An antibody Fv against a Pseudomonas DUF2513 domain-containing protein

The starting design was an antibody Fv, modelled against helices and loops of a DUF2513 domain-containing protein from Pseudomonas. All structures and binding effects here were computed, not measured.

Target: MYRDKAIAKQILLWMEANTPAFGSQEIVIREGALGANADLPVFSYHMEILVSGGYLTKVKSEVSGFYQLTWKGHDLIPTL

Starting design, numbered sequentially along each chain: VH: EVQLVESGGGLVQPGGSLRLSCAASEFTLSDYIMSWVRQAPGKGLEWVSVIYIMGIINYADSVKGRFTISRDSSKNTLYLQMNSLRAEDTAVYYCARSYLGNYFDYWGQGTLVTVSS VL: DIQMTQPPSPLFASVGDRVTITCRASQSIYNFLAWYQQKPGKAPKLLIYKASNLQSGVPSRFSGSGSETEFTLTISSLQPDDFATYYCQQDLKAPFTFGQGTKVEIK

Predicted complex (target, then binder):
Amino acid sequence: MYRDKAIAKQILLWMEANTPAFGSQEIVIREGALGANADLPVFSYHMEILVSGGYLTKVKSEVSGFYQLTWKGHDLIPTL
Amino acid sequence: EVQLVESGGGLVQPGGSLRLSCAASEFTLSDYIMSWVRQAPGKGLEWVSVIYIMGIINYADSVKGRFTISRDSSKNTLYLQMNSLRAEDTAVYYCARSYLGNYFDYWGQGTLVTVSS
Amino acid sequence: DIQMTQPPSPLFASVGDRVTITCRASQSIYNFLAWYQQKPGKAPKLLIYKASNLQSGVPSRFSGSGSETEFTLTISSLQPDDFATYYCQQDLKAPFTFGQGTKVEIK
């Protein structure tokens, strides 16, 4: 599975514009940034590497799958 | 100064086909999320279809399988190919732009499609 | 699908009135709600996005509030230019559904 910087950029841009303080659910991020028919394995891969790279963080909640943009994540956007 | 200009509307019989065009100016169409939204005479607004920046497409169930959204970046133009038209497809069709959400910041003036025997 | 409900029927008002238009979602849409103004023969115009953000160029007499399932568009002092139909729309997920519209008419 290859890293696609365009996909990463769309995820980060969408999250910067739309994610409230309590985070965004994974399905909301996928549908908002890429569209409902986006390839789920490709999307999930990019979420995982953005989290492991420190650009996104998982937010603790009663409902799993919430994510938030980190300081590094904001700084990454203009480089992509 | 962003402009969207729809064309290709007209009168067509049930079962017929029509292709709508939406010419964009003052922005690069493929850098934005583009949608078709329709409004039957005297009725409310209904979202029809979207094409995302990365090319993912969604359709309303009422048009899925009959309508095809596409874009041509060389012409900076959005299209809606409408096949197997029905009376309930009669509406003004708007093209609409969004960027980091699915709310529409710019709209064209619309083109009327009438499906009648 | 997420259903958006606006109370149907003309809302009659006079210039200078405070006008409040409501919109209800059939499930939580967080703050993914937009408001549009439409005049006869014209395309809709975006007023409010993400429930409470005023679109550039929209007069400050327009405001939006609410979250989850209950939303309100407020016109603080109605002007002659504000007689129109107002639509709410959810933009959380496709299909991106609209309310039926609320027409503001002169009293």

CDR-H2 covered two patches: VH I53 and M54 lay against the target helix around Q10, while VH Y52, I56 and I57 met the target's L34–A38 stretch. In CDR-H3, VH L100 rested on target L13 and A17. VL Y30, F32, K50 and L92 reached target residues between W14 and V28. Each trial was built on the best design so far, the incumbent, and compared with it.

Trial 1. VH I56V ranked higher and became the incumbent. This CDR-H2 position touched target L34, G35, N37 and A38 both before and after, so the contacts alone did not explain the gain. Valine keeps isoleucine's branch at the beta carbon but is one carbon smaller, which may have suited a close approach to the loop.

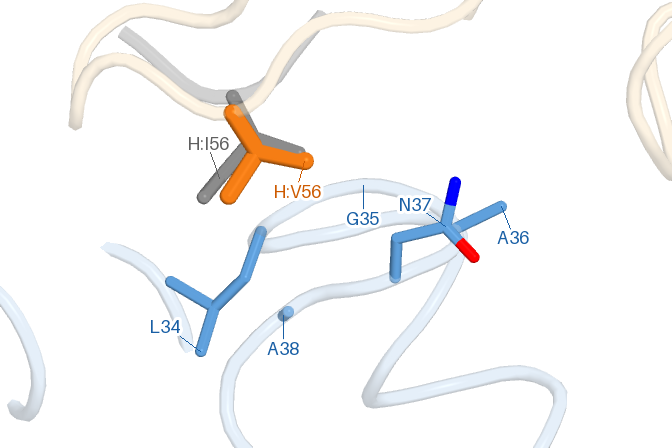
VH I56V beside target L34–A38, with the old side chain gray, the new one orange and target residues blue. Dashes in these pictures mark polar contacts in a single prediction; the text counts only contacts that most of the models share.

Trial 2. VH G101S, in CDR-H3, was predicted to be deleterious. Glycine had made no stable contact, whereas serine hydrogen-bonded to target N18, and the VH L100 backbone gained a bond to target W14. Perhaps these bonds did not repay the loss of glycine's backbone freedom. G101 stayed.

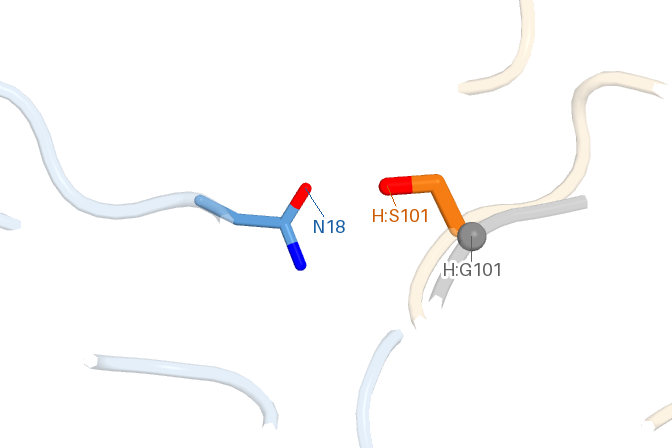
VH G101S with target N18.

Trial 3. With VH M54L, the modelled interface improved, and the replacement was carried forward. Methionine at this CDR-H2 site had touched target A6 and Q10. Leucine kept both and added I7, suggesting that its branched hydrophobic end fitted the helix surface more fully.

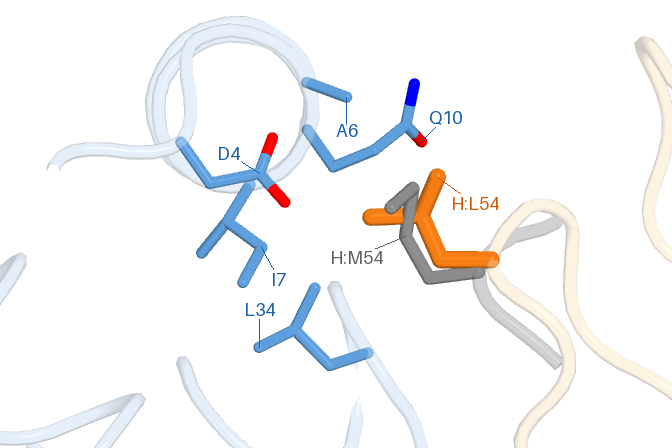
VH M54L with target D4, A6, I7, Q10 and L34.

Trial 4. VH L54T ranked far lower, so leucine remained. Threonine lost target A6 and I7 and only grazed Q10 and L34. Shorter and more polar than either leucine or methionine, it probably could not supply the greasy surface needed at that distance.

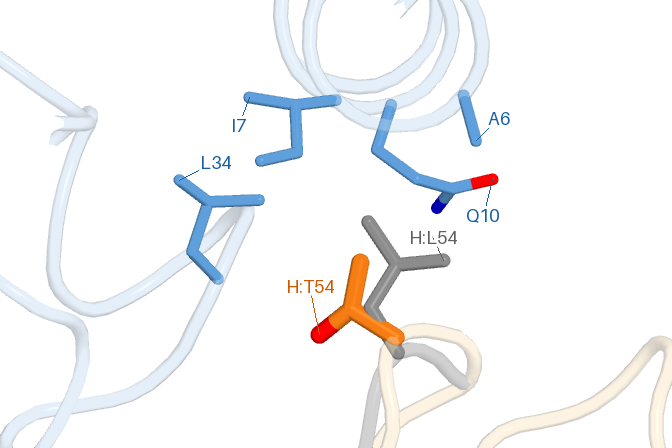
VH L54T with target A6, I7, Q10 and L34.

Trial 5. VH I33P was expected to give a weaker binder and was dropped. Neither residue at this CDR-H1 position had a lasting contact with the target, but VH I53 lost its contact with target Q10. The effect was plausibly indirect, with proline altering the support for neighbouring CDR-H2.

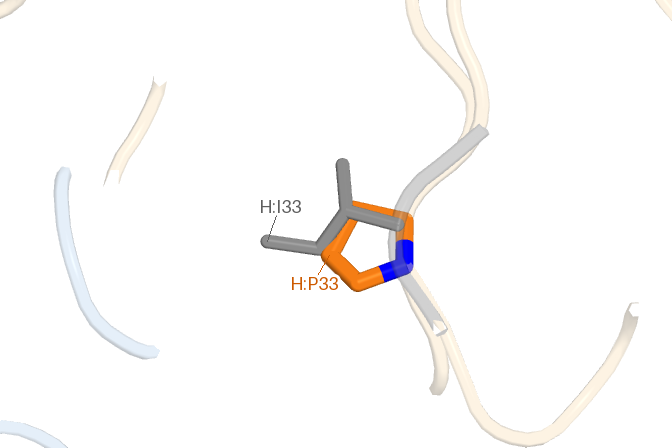
VH I33P, with no target residue near enough to be drawn.

Trial 6. Under VL F32N, in CDR-L1, the modelled interface deteriorated. The phenylalanine had leaned against target W14, while asparagine found no consistent partner. VL K50 also shifted its hydrogen bond from the backbone of target A17 to N18. A small amide was apparently a poor substitute for a ring beside tryptophan, and F32 was kept.

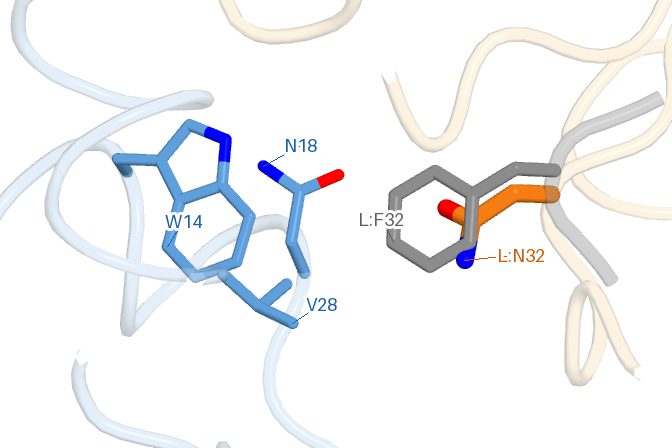
VL F32N with target W14, N18 and V28.

Trial 7. VH V56L was predicted to be strongly deleterious, leaving valine in place. Leucine still touched target L34 and A38 but lost G35 and N37. Since isoleucine has the same size and had reached all four, shape was the likely problem: this loop seemed to prefer branching close to the binder's backbone.

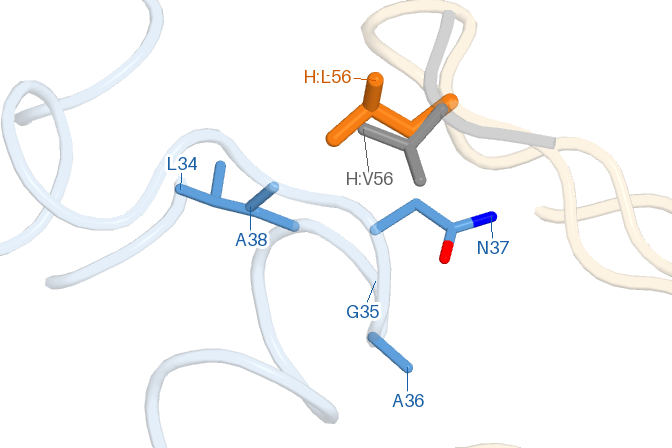
VH V56L beside target L34–A38.

Trial 8. VL F32L ranked far below the incumbent and was discarded. Leucine gave up target W14 and merely brushed V28, although VL Y30 picked up a hydrogen bond to target Q25. Both replacements at position 32 had now lost the tryptophan, suggesting a need for a broad aromatic face. The contacts did not explain why leucine cost more than asparagine.

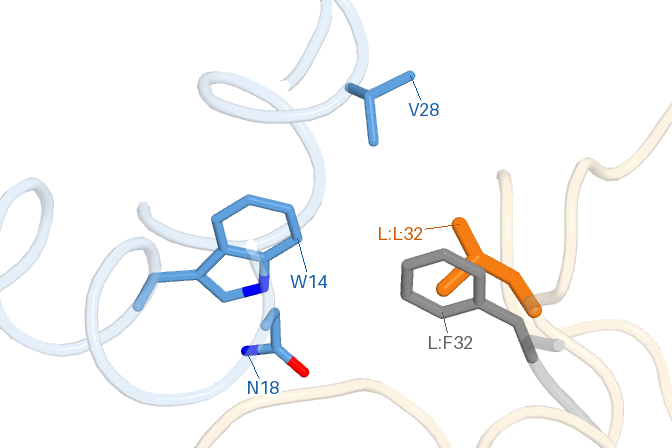
VL F32L with target W14, N18 and V28.

Trial 9. VH L100A was expected to be a weaker binder, and was not retained. The backbone hydrogen bond to target N18 survived, but the side-chain contacts with L13 and A17 disappeared. VL K50 moved from the backbone of target A17 to N18, and VL Y30 gained target F22. A methyl group was probably too small to cover the hydrophobic patch that leucine had occupied.

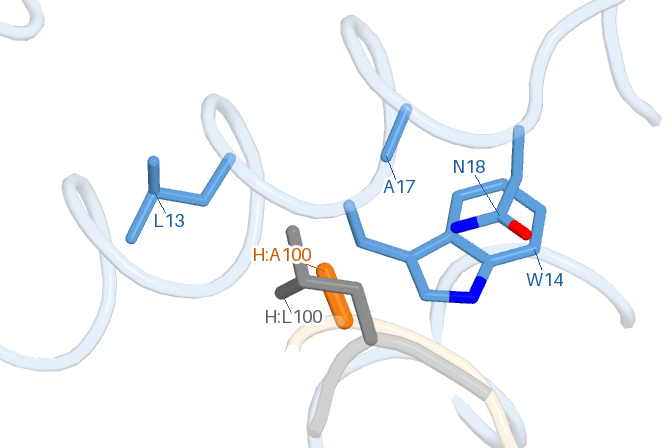
VH L100A with target L13, W14, A17 and N18.

Trial 10. VH Y52L ranked far lower and was set aside. In CDR-H2, tyrosine had lain over target L34 and G35. With leucine, the model could not place the Fv reliably, so there were no new contacts to interpret. Glycine leaves its backbone exposed, and a flat ring may cover such a surface better than a branched chain.

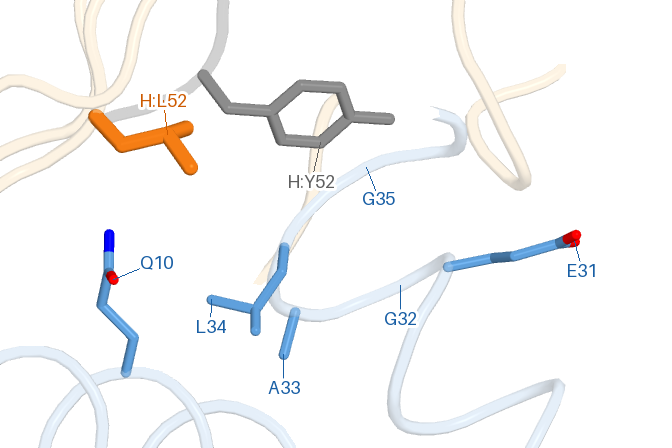
VH Y52L with target Q10 and E31–G35.

Trial 11. VH Y52F/VL K93R/VL A94E was predicted to be beneficial, and all three replacements entered the incumbent. VH F52 kept target L34 and G35 and added A33. In CDR-L3, VL K93 had scarcely reached target E31, whereas arginine formed a salt bridge with it and also touched I27. VL A94 had lacked a regular partner, while glutamate lay against target A36 and hydrogen-bonded to its backbone. Elsewhere, VH N58 gained a bond to target N37, and VL Y30 met target F22. The retained ring, the charge pair and the new bonds could each have helped, but the trial did not separate them.

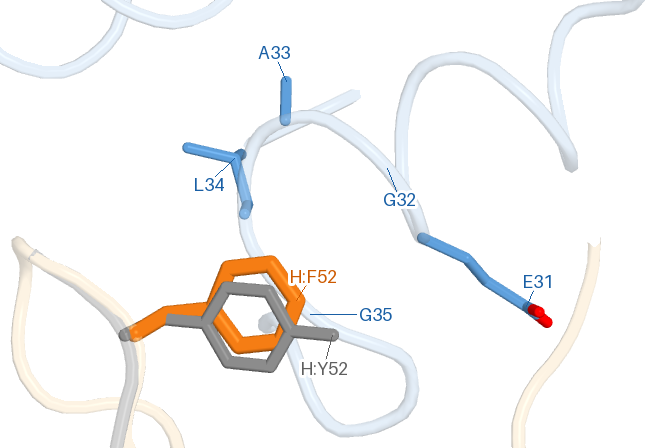
VH Y52F beside target E31–G35.

Trial 12. The modelled interface deteriorated with VH L100Y, so leucine stayed. Tyrosine preserved the contact with target L13 and the backbone bond to N18, but lost A17. VL K50 again traded the backbone of target A17 for N18, and VL F32 gained target V28. Taken with alanine, this suggested a site suited to a medium-sized aliphatic side chain.

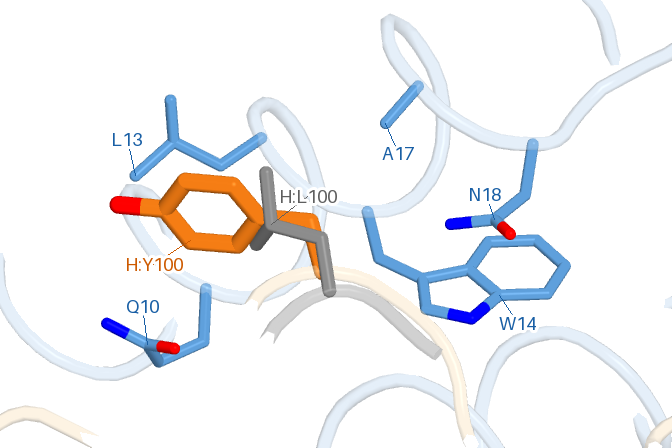
VH L100Y with target Q10, L13, W14, A17 and N18.

Trial 13. VH F52V/N58K/G101T ranked far lower and was not adopted. No trustworthy complex emerged. The replacements removed the ring over target A33–G35, the asparagine bonded to target N37, and the CDR-H3 glycine. Earlier trials made positions 52 and 101 plausible causes, but none of the three could be singled out.

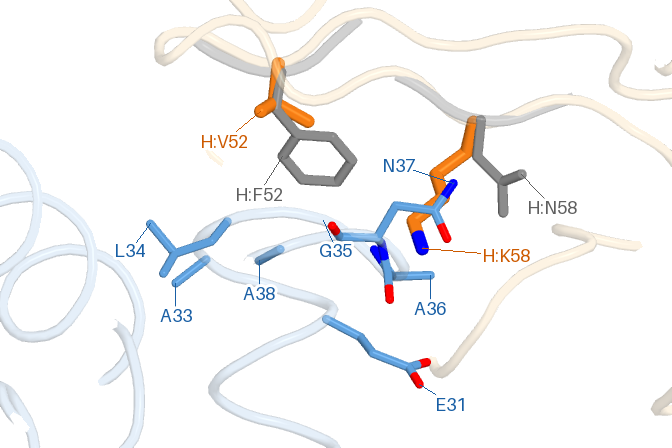
VH F52V/N58K laid onto the earlier design's pose, with target E31 and A33–A38.

Trial 14. VH L100N/VL R93Y/VL E94V was expected to be a much weaker binder, and the incumbent stood. VH N100 kept target A17 and the backbone bond to N18, but lost L13. VL Y93 touched target V28 in place of I27 and E31, forfeiting the salt bridge, and VL V94 let go of target A36. VH F52 lost target A33, while the VH N58 bond moved from target N37 to the A36 backbone. Putting a polar group on a hydrophobic patch and removing charged partners may both have contributed.

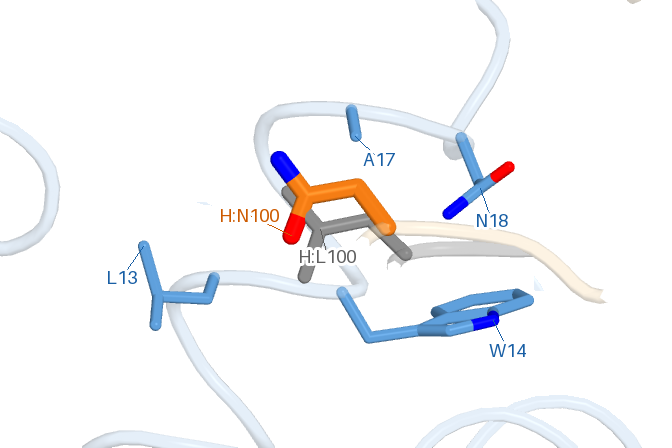
VH L100N with target L13, W14, A17 and N18.

Trial 15. VL K50M, in CDR-L2, was predicted to be highly deleterious, and lysine was retained. The lysine had hydrogen-bonded to the backbone of target A17, and with methionine the placement of the Fv became uncertain. Methionine has a similar reach but no amino group, so the site probably needed a hydrogen-bond donor, a positive charge or both.

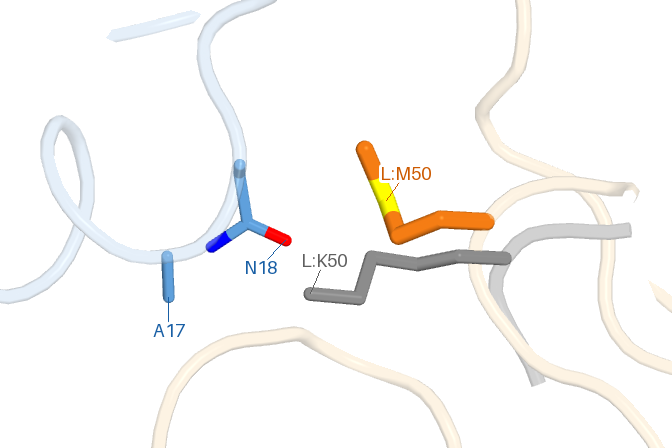
VL K50M with target A17 and N18.

Trial 16. VH F52L/Y99F/N102D ranked far lower and was dropped. Again the model found no dependable binding arrangement. In CDR-H3, VH Y99 and N102 had only skimmed target L13 and G32, respectively, whereas VH F52 had covered target A33–G35. Leucine at position 52 had been enough to unsettle the complex in trial 10, making it the likeliest cause, though the other replacements were not tested alone.

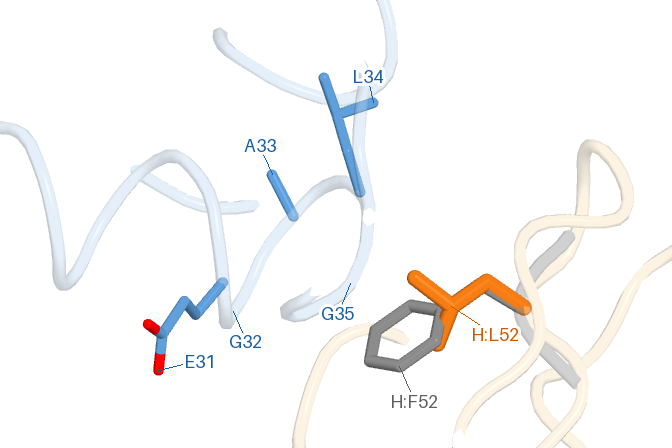
VH F52L laid onto the earlier design's pose, with target E31–G35.

The best design overall was the incumbent from trial 11, carrying VH Y52F/M54L/I56V and VL K93R/A94E. It ranked far higher than the start, and its interface was predicted with confidence.

Final design: VH: EVQLVESGGGLVQPGGSLRLSCAASEFTLSDYIMSWVRQAPGKGLEWVSVIFILGVINYADSVKGRFTISRDSSKNTLYLQMNSLRAEDTAVYYCARSYLGNYFDYWGQGTLVTVSS VL: DIQMTQPPSPLFASVGDRVTITCRASQSIYNFLAWYQQKPGKAPKLLIYKASNLQSGVPSRFSGSGSETEFTLTISSLQPDDFATYYCQQDLREPFTFGQGTKVEIK

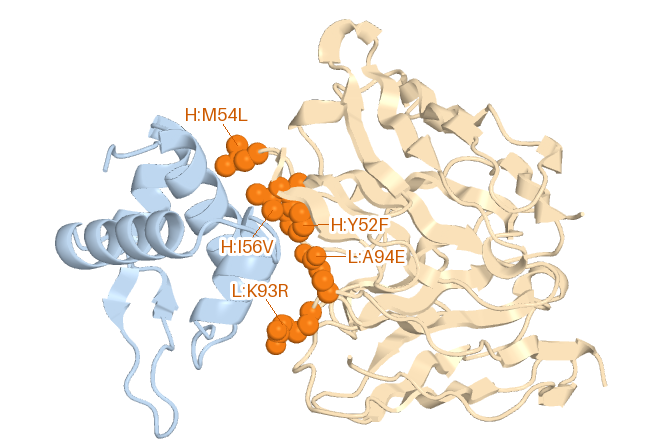
The whole final complex, with the target pale blue, the binder pale orange and side chains that differ from the start as orange spheres.

For this target, the predictions favored closely fitted hydrophobic side chains: an aromatic ring at VH 52 over target L34 and G35, leucine at VH 54 against target A6, I7 and Q10, and a small beta-branched residue at VH 56 beside target L34–A38. They also preferred leucine at VH 100 on target L13 and A17, and phenylalanine at VL 32 against target W14.

Among polar contacts, they favored lysine at VL 50, bonded to the backbone of target A17. Arginine at VL 93 facing target E31 and glutamate at VL 94 by target A36 were supported only as part of a combination. VH I57 and N58 bonded to target N37, and VL Y30 and L92 touched target F22 and V28, but none was varied alone.

The predictions disfavored losing either ring, shortening VH 54 to threonine, putting leucine at VH 56, shrinking or enlarging VH 100, and making VL 50 nonpolar. They also favored keeping VH I33 and G101, although neither held a lasting contact with the target.